# Redesigning a minibinder against a DUF3224 domain-containing protein

A tryptophan lies on a strand of the target, a DUF3224 domain-containing protein from Actinomycetes, in a site built from strands and loops. A helical minibinder of 67 residues was varied against this site. All structures and binding outcomes here came from computation rather than experiment.

Target sequence: MDLHLDTPFSLDTWDGVADPAPADPDAPPTARVVLAKTYTGDQLTGSATGHALTTNGPRGASYVAQERITGTLAGRTGSFVLEHGASMGEGAPTAQWARVVAGSGTGELTGLQGTGVVAHQLLTLDVVLPD

Starting binder and first running best: MTDKEIVEKAIELVAKANDAETVKIVQSLTDEQKEVAKELHEEAVKNDKVSEEMKSTMSDVLLISLV

Modelled complex:
């Protein structure tokens, strides 16, 4: 079954710890971030915990994240891991992406696949559910 | 407030304290306001009078707005 989701969320936690300062004073800092989210869509409700890796400097920034979403998707209860990221900055192509980590689904979400985008407090996913 | 004034306020708040309430404010920026934030950052990068610290604060606002 193929399904399109537009799921509002709130970012409840974005708590970062900087990596050790690089020896090169021009190198932008990197960090590890703990995140938590609440998803409140009509077809996806749940909560998530996870983490991100960031680079955040004066001329550009990027993150990559994984979060486990636990809840109900289209009436099916379980969990899955969403990986996502974004990048921006001088001379770099802008990128925003999200996908369901293959094999990460549990419970009634076993075999879930999907791709999408995280932007503007909205998770947009196109998912495939096993029949 | 104008979109620019809203974005400048968000940048100021992140510069002072990057706490959970500030993150929520940045997360609430509209698509138009995020575009303004991107434009302000692009201009700041070209301006030697803007500190490197302020440029990094502006990129942090953009990053938080995409998560």
């Amino acid at each position: 079954m193929d399904l399109h989701l537009d799921t509002p969320f709130s970012l409840d936690t974005w708590d970062g710890v900087a990596d050790p300062a690089p020896a090169d004073p021009d190198a932008p800092p990197t960090a590890r971030v703990v995140l938590a989210k609440t998803y409140t869509g009509d077809q996806l409700t749940g909560s998530a915990t996870g983490h991100a890796l960031t680079t955040n400097g004066p001329r550009g920034a990027s993150y990559v994240a994984q979060e486990r979403i636990t809840g109900t998707l289209a009436g099916r209860t379980g969990s899955f891991v969403l990986e996502h990221g974004a990048s921006m900055g001088e001379g770099a192509p802008t990128a925003q992406w999200a996908r369901v980590v293959a094999g990460s689904g549990t419970g009634e979400l076993t075999g879930l696949q999907g791709t999408g985008v995280v932007a503007h407090q909205l998770l947009t996913l196109d998912v495939v559910l096993p029949d | 407030m104008t979109d620019k004034e809203i974005v400048e306020k968000a940048i100021e708040l992140v510069a002072k304290a990057n706490d959970a309430e500030t993150v929520k404010i940045v997360q609430s920026l509209t698509d138009e306001q995020k575009e303004v934030a991107k434009e302000l950052h692009e201009e700041a990068v070209k301006n030697d009078k803007v500190s490197e610290e302020m440029k990094s604060t502006m990129s942090d606002v953009l990053l938080i707005s995409l998560v």

## Round 1: S59R+L62F

In binder helix 4, S59 hydrogen-bonded to target N56 and G57, while L62 rested on target M88. For S59R+L62F, predicted binding was lower.

Both larger side chains added contacts, but binder H41 and V45 lost their hold on target R59. The extra bulk may have displaced helix 3, though neither change was tested alone.

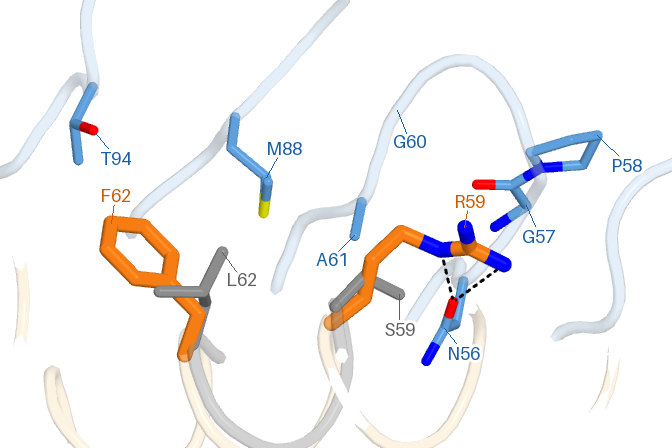
S59R+L62F near target N56, G57, M88 and T94, with old side chains gray, new ones orange and target residues blue. In every panel, a dashed line is a polar contact in that particular model; the text follows the consensus of the predictions, so the two can differ.

## Round 2: E52W+V67M

Binder E52 formed a salt bridge with target R59, and the terminal V67 touched target L11, W14, K37 and Y63. The binder bearing E52W+V67M was predicted to engage about as tightly as the running best, which stayed in place.

Tryptophan traded the salt bridge for packing against target P28 and P29, while methionine kept only target W14 and Y63. Gains and losses may have cancelled.

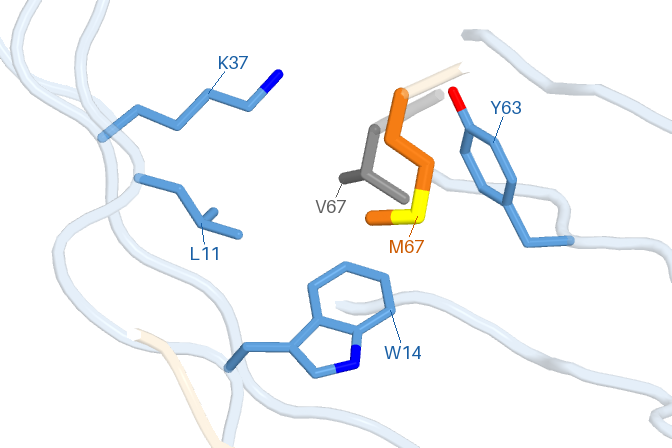
V67M with target L11, W14, K37 and Y63.

## Round 3: K24Y+D60K

K24 in binder helix 2 grazed target Q121, and D60 in helix 4 hydrogen-bonded to target N56. The K24Y+D60K variant was the stronger predicted binder and became the running best.

The tyrosine remained peripheral. Binder K60 lay against target N56, and the backbones of binder K60 and S56 hydrogen-bonded to it. Helix 4 may have seated better, although either change could have been responsible.

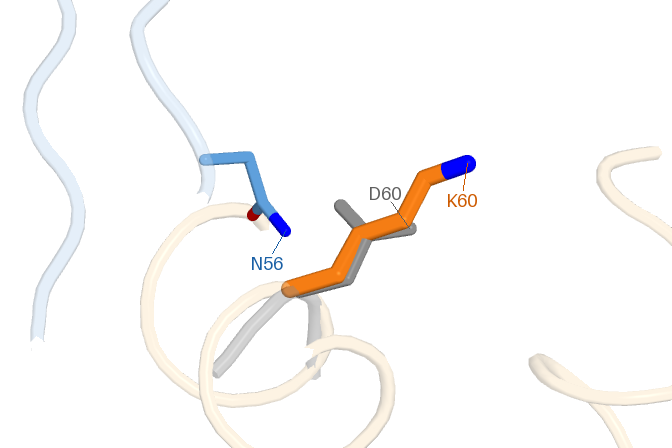
D60K beside target N56.

## Round 4: L29P

L29, in a binder loop, hydrogen-bonded through its backbone to target H120. With L29P, computed binding was far lower.

No reliable pose emerged. Proline lacks an amide hydrogen and restricts the backbone, so it plausibly disrupted that bond or the loop's shape.

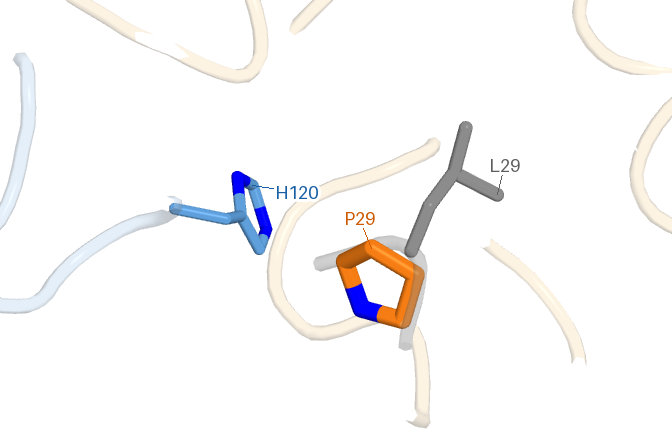
L29P beside target H120.

## Round 5: K60S+I64F

In binder helix 4, K60 lay against target N56 and I64 skimmed target W14. The binder bearing K60S+I64F was predicted to engage less tightly than the running best.

Phenylalanine reached target W14 and serine bonded to target N56, but binder S56 lost its bond to N56 and binder L63 left target T54. The new aromatic contact apparently did not offset these losses.

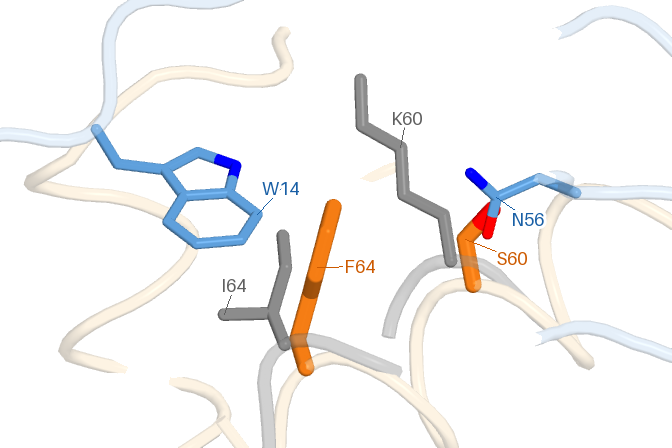
K60S+I64F with target W14 and N56.

## Round 6: Q27S

Q27 in binder helix 2 leaned on target L11 and Q121. The Q27S variant was the weaker predicted binder.

Serine still touched target L11 and made a backbone hydrogen bond to Q121, but no longer packed against it. Glutamine's longer reach probably mattered.

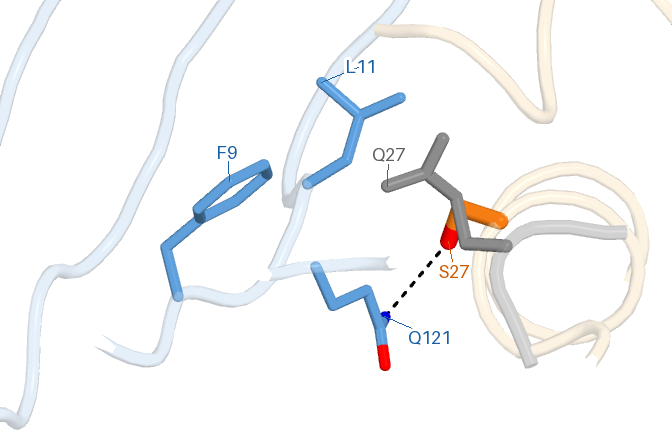
Q27S with target F9, L11 and Q121.

## Round 7: D31G+L63A

D31 in binder helix 3 brushed target H120, while L63 in helix 4 nestled among target T54, A61, S62 and Y63. For D31G+L63A, predicted binding fell sharply.

Glycine stayed marginal, and alanine scarcely reached the target. Emptying the leucine's niche was the likelier cause, though glycine could also have loosened helix 3.

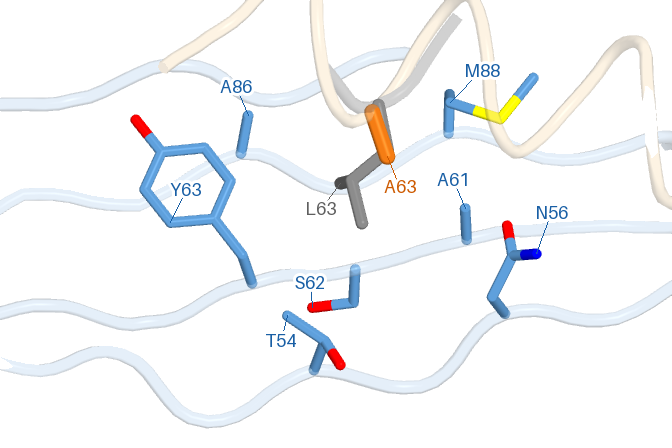
L63A among target T54, A61, S62 and Y63.

## Round 8: V67I

Binder V67 sat against target L11, W14 and Y63, with its backbone bonded to target K37. With V67I, the binder was expected to hold less tightly than the running best.

Isoleucine kept the aromatic neighbours but lost target L11 and K37, suggesting that shape mattered here as well as hydrophobicity.

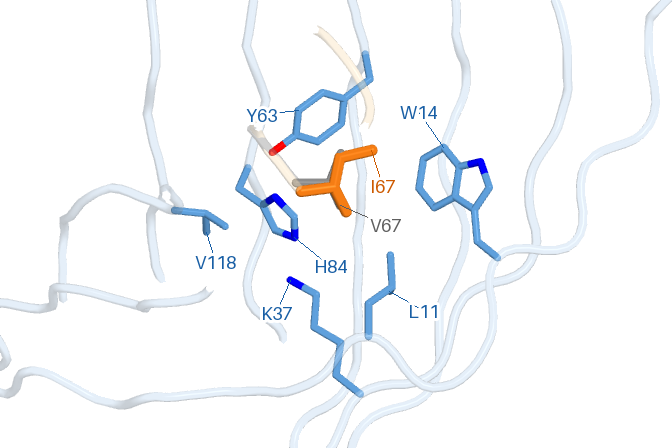
V67I with target L11, W14, K37 and Y63.

## Round 9: L63H

Binder L63 covered the strand surface around target T54, A61 and Y63. The L63H variant was by far the weaker binder in the prediction.

It could not be placed with confidence. A flat, polar imidazole was probably a poor substitute for leucine on this largely nonpolar patch.

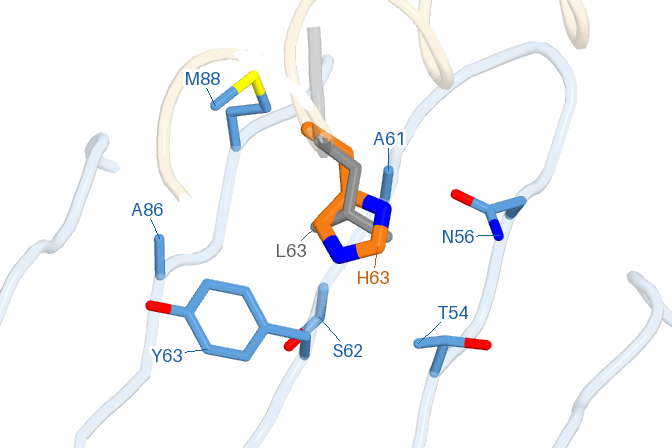
L63H among target T54, A61, S62 and Y63.

## Round 10: N18V+S59G

Binder loop residue N18 lay at the edge of target W14, and binder S59 bonded to target N56 and G57. For N18V+S59G, modelled binding was lower.

Valine gained no real contact, glycine lost the serine's bonds, and packing on target R59 and M88 diminished. Glycine's flexibility may have unsettled helix 4, but its effect was not isolated.

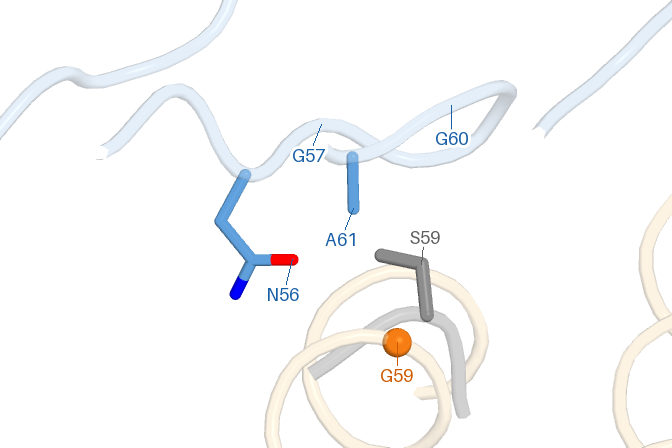
S59G near target N56, G57 and A61.

## Round 11: V67S

Binder V67 offered a small nonpolar surface to target L11, W14 and Y63. The binder bearing V67S was predicted to engage less tightly than the running best.

Serine retained only target Y63, while contacts elsewhere shifted both ways. It was probably too small and polar for this corner.

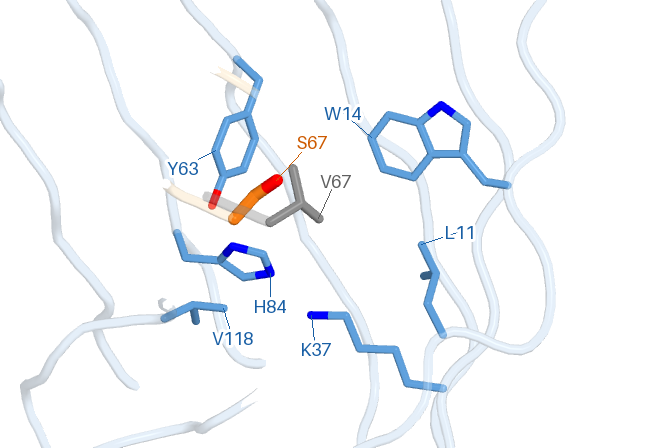
V67S with target L11, W14, K37 and Y63.

## Round 12: K34R

K34 in binder helix 3 rested against target H120. The K34R variant was a much stronger predicted binder and became the running best.

Arginine also rested on target H120. Farther away, binder D19 bonded to the backbone of target G16, despite nearing the like-charged target D15, and binder Q27 reached target S10. The flat guanidinium group may have suited the histidine ring and adjusted the pose, but the local contacts alone did not explain so large a gain.

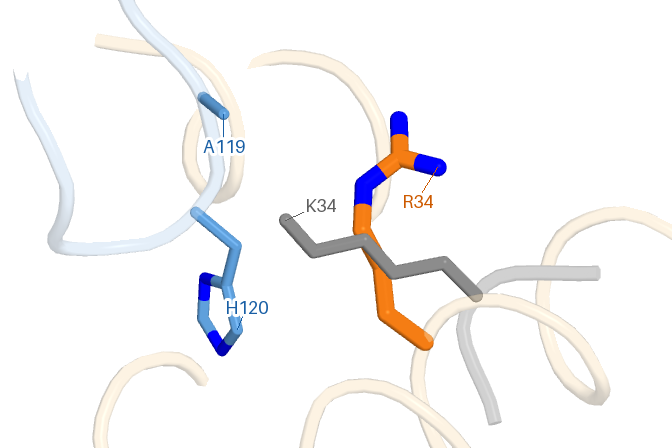
K34R beside target A119 and H120.

## Round 13: D31L+L63K

Binder D31 hardly met target H120, whereas binder L63 pressed on target T54, A61, S62 and Y63. For D31L+L63K, predicted binding was far lower.

No dependable pose was found. The cost of burying lysine's charge would fit the earlier results at position 63, although D31L may have contributed.

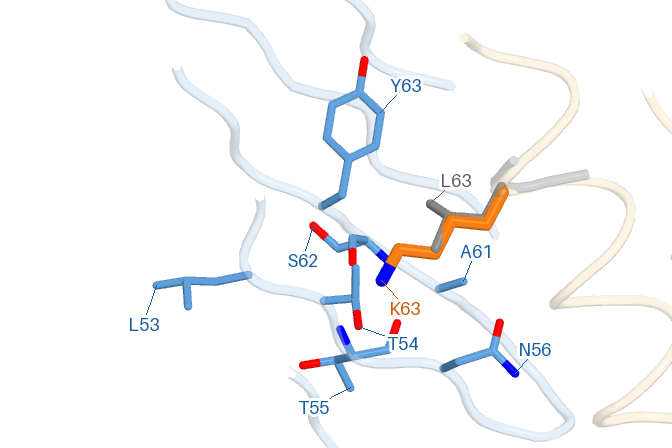
L63K, laid onto the earlier design's pose, among target T54, A61, S62 and Y63.

## Round 14: L62V+V67Y

Binder L62 touched target M88, and binder V67 touched target L11, W14 and Y63. The binder bearing L62V+V67Y was predicted to engage far less tightly than the running best.

The new valine kept target M88, but tyrosine lost target L11, and the recently gained contacts with target G16 and S10 vanished. A bulky terminal ring may have shifted the binder, though the two changes were not separated.

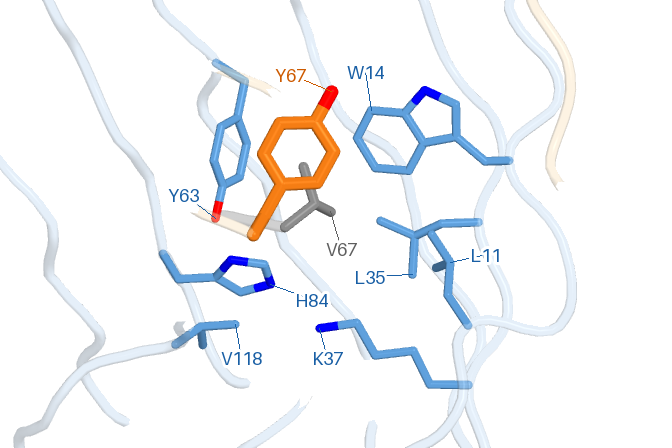
V67Y with target L11, W14, L35 and Y63.

## Round 15: V23A+S59A

V23 in binder helix 2 lay against target L11 and W14, while binder S59 bonded to the backbone of target G57. The V23A+S59A variant was the stronger predicted binder and became the running best.

Both alanines made only glancing contact, and binder D19 settled against target W14. The contacts offered little explanation. Alanine favors helices, unlike glycine, and takes less room than arginine, which could account for the results at position 59, but V23A may equally have helped.

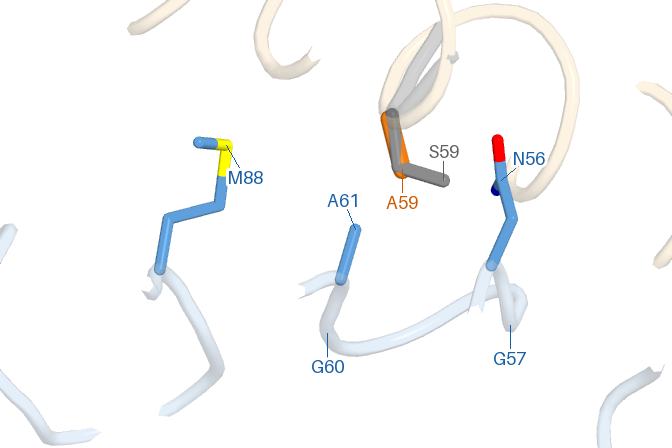
S59A near target N56, G57, A61 and M88.

## Round 16: S65K

S65 in binder helix 4 touched target H120 and bonded to it through the backbone. For S65K, computed binding was lower.

Lysine kept that packing and bonded backbone to backbone, but binder L63 lost target T54 and binder Q27 altered its bonding to target Q121. The longer side chain may have nudged the helix out of place.

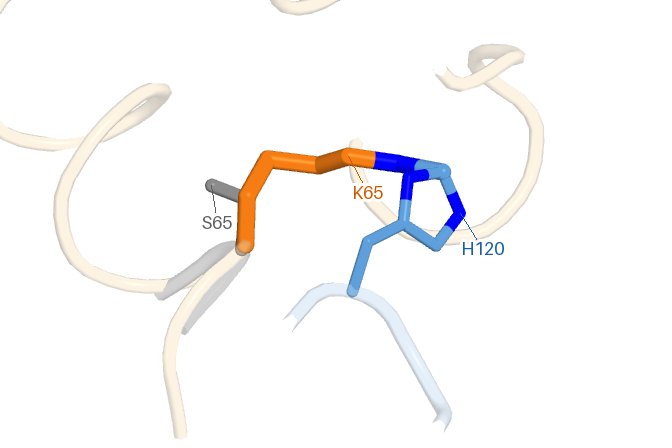
S65K beside target H120.

## What the target wants from a binder

The overall best design carried V23A+K24Y+K34R+S59A+D60K. It was predicted to bind far better than the start, with a confidently modelled interface.

Final sequence: MTDKEIVEKAIELVAKANDAETAYIVQSLTDEQREVAKELHEEAVKNDKVSEEMKSTMAKVLLISLV

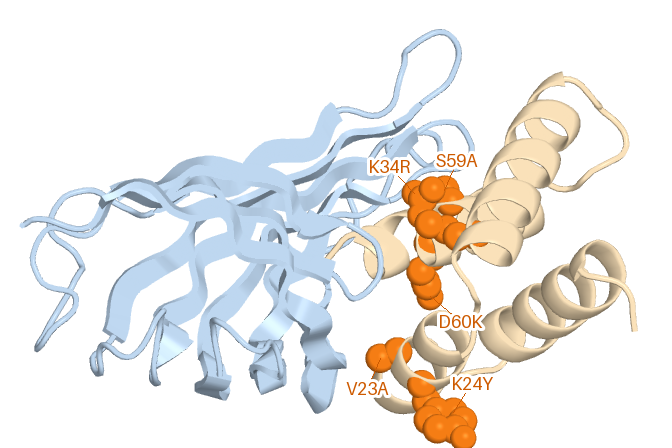
The final complex, with the target pale blue, the binder pale orange and side chains that differ from the start as orange spheres.

The predictions favored a nonpolar face on binder helix 4: leucine at 63 against target T54, A61 and Y63, and a compact valine at 67 beside target W14 and Y63. Binder L62, I64 and L66 extended that face over target M88, W14 and A86.

Around this core, they favored arginine at 34 against target H120, the clearest single gain, and glutamine at 27 spanning target L11 and Q121. Binder H41, V45 and E52 held the target loop at P58 and R59. Alanines at 23 and 59 were favored only as a pair, as were tyrosine at 24 and lysine at 60.

The predictions argued against small, polar or charged replacements at binder position 63, proline at 29, lysine at 65, and isoleucine, serine or probably tyrosine at 67. Added bulk tended to be disfavored when its new contacts came at the expense of existing ones.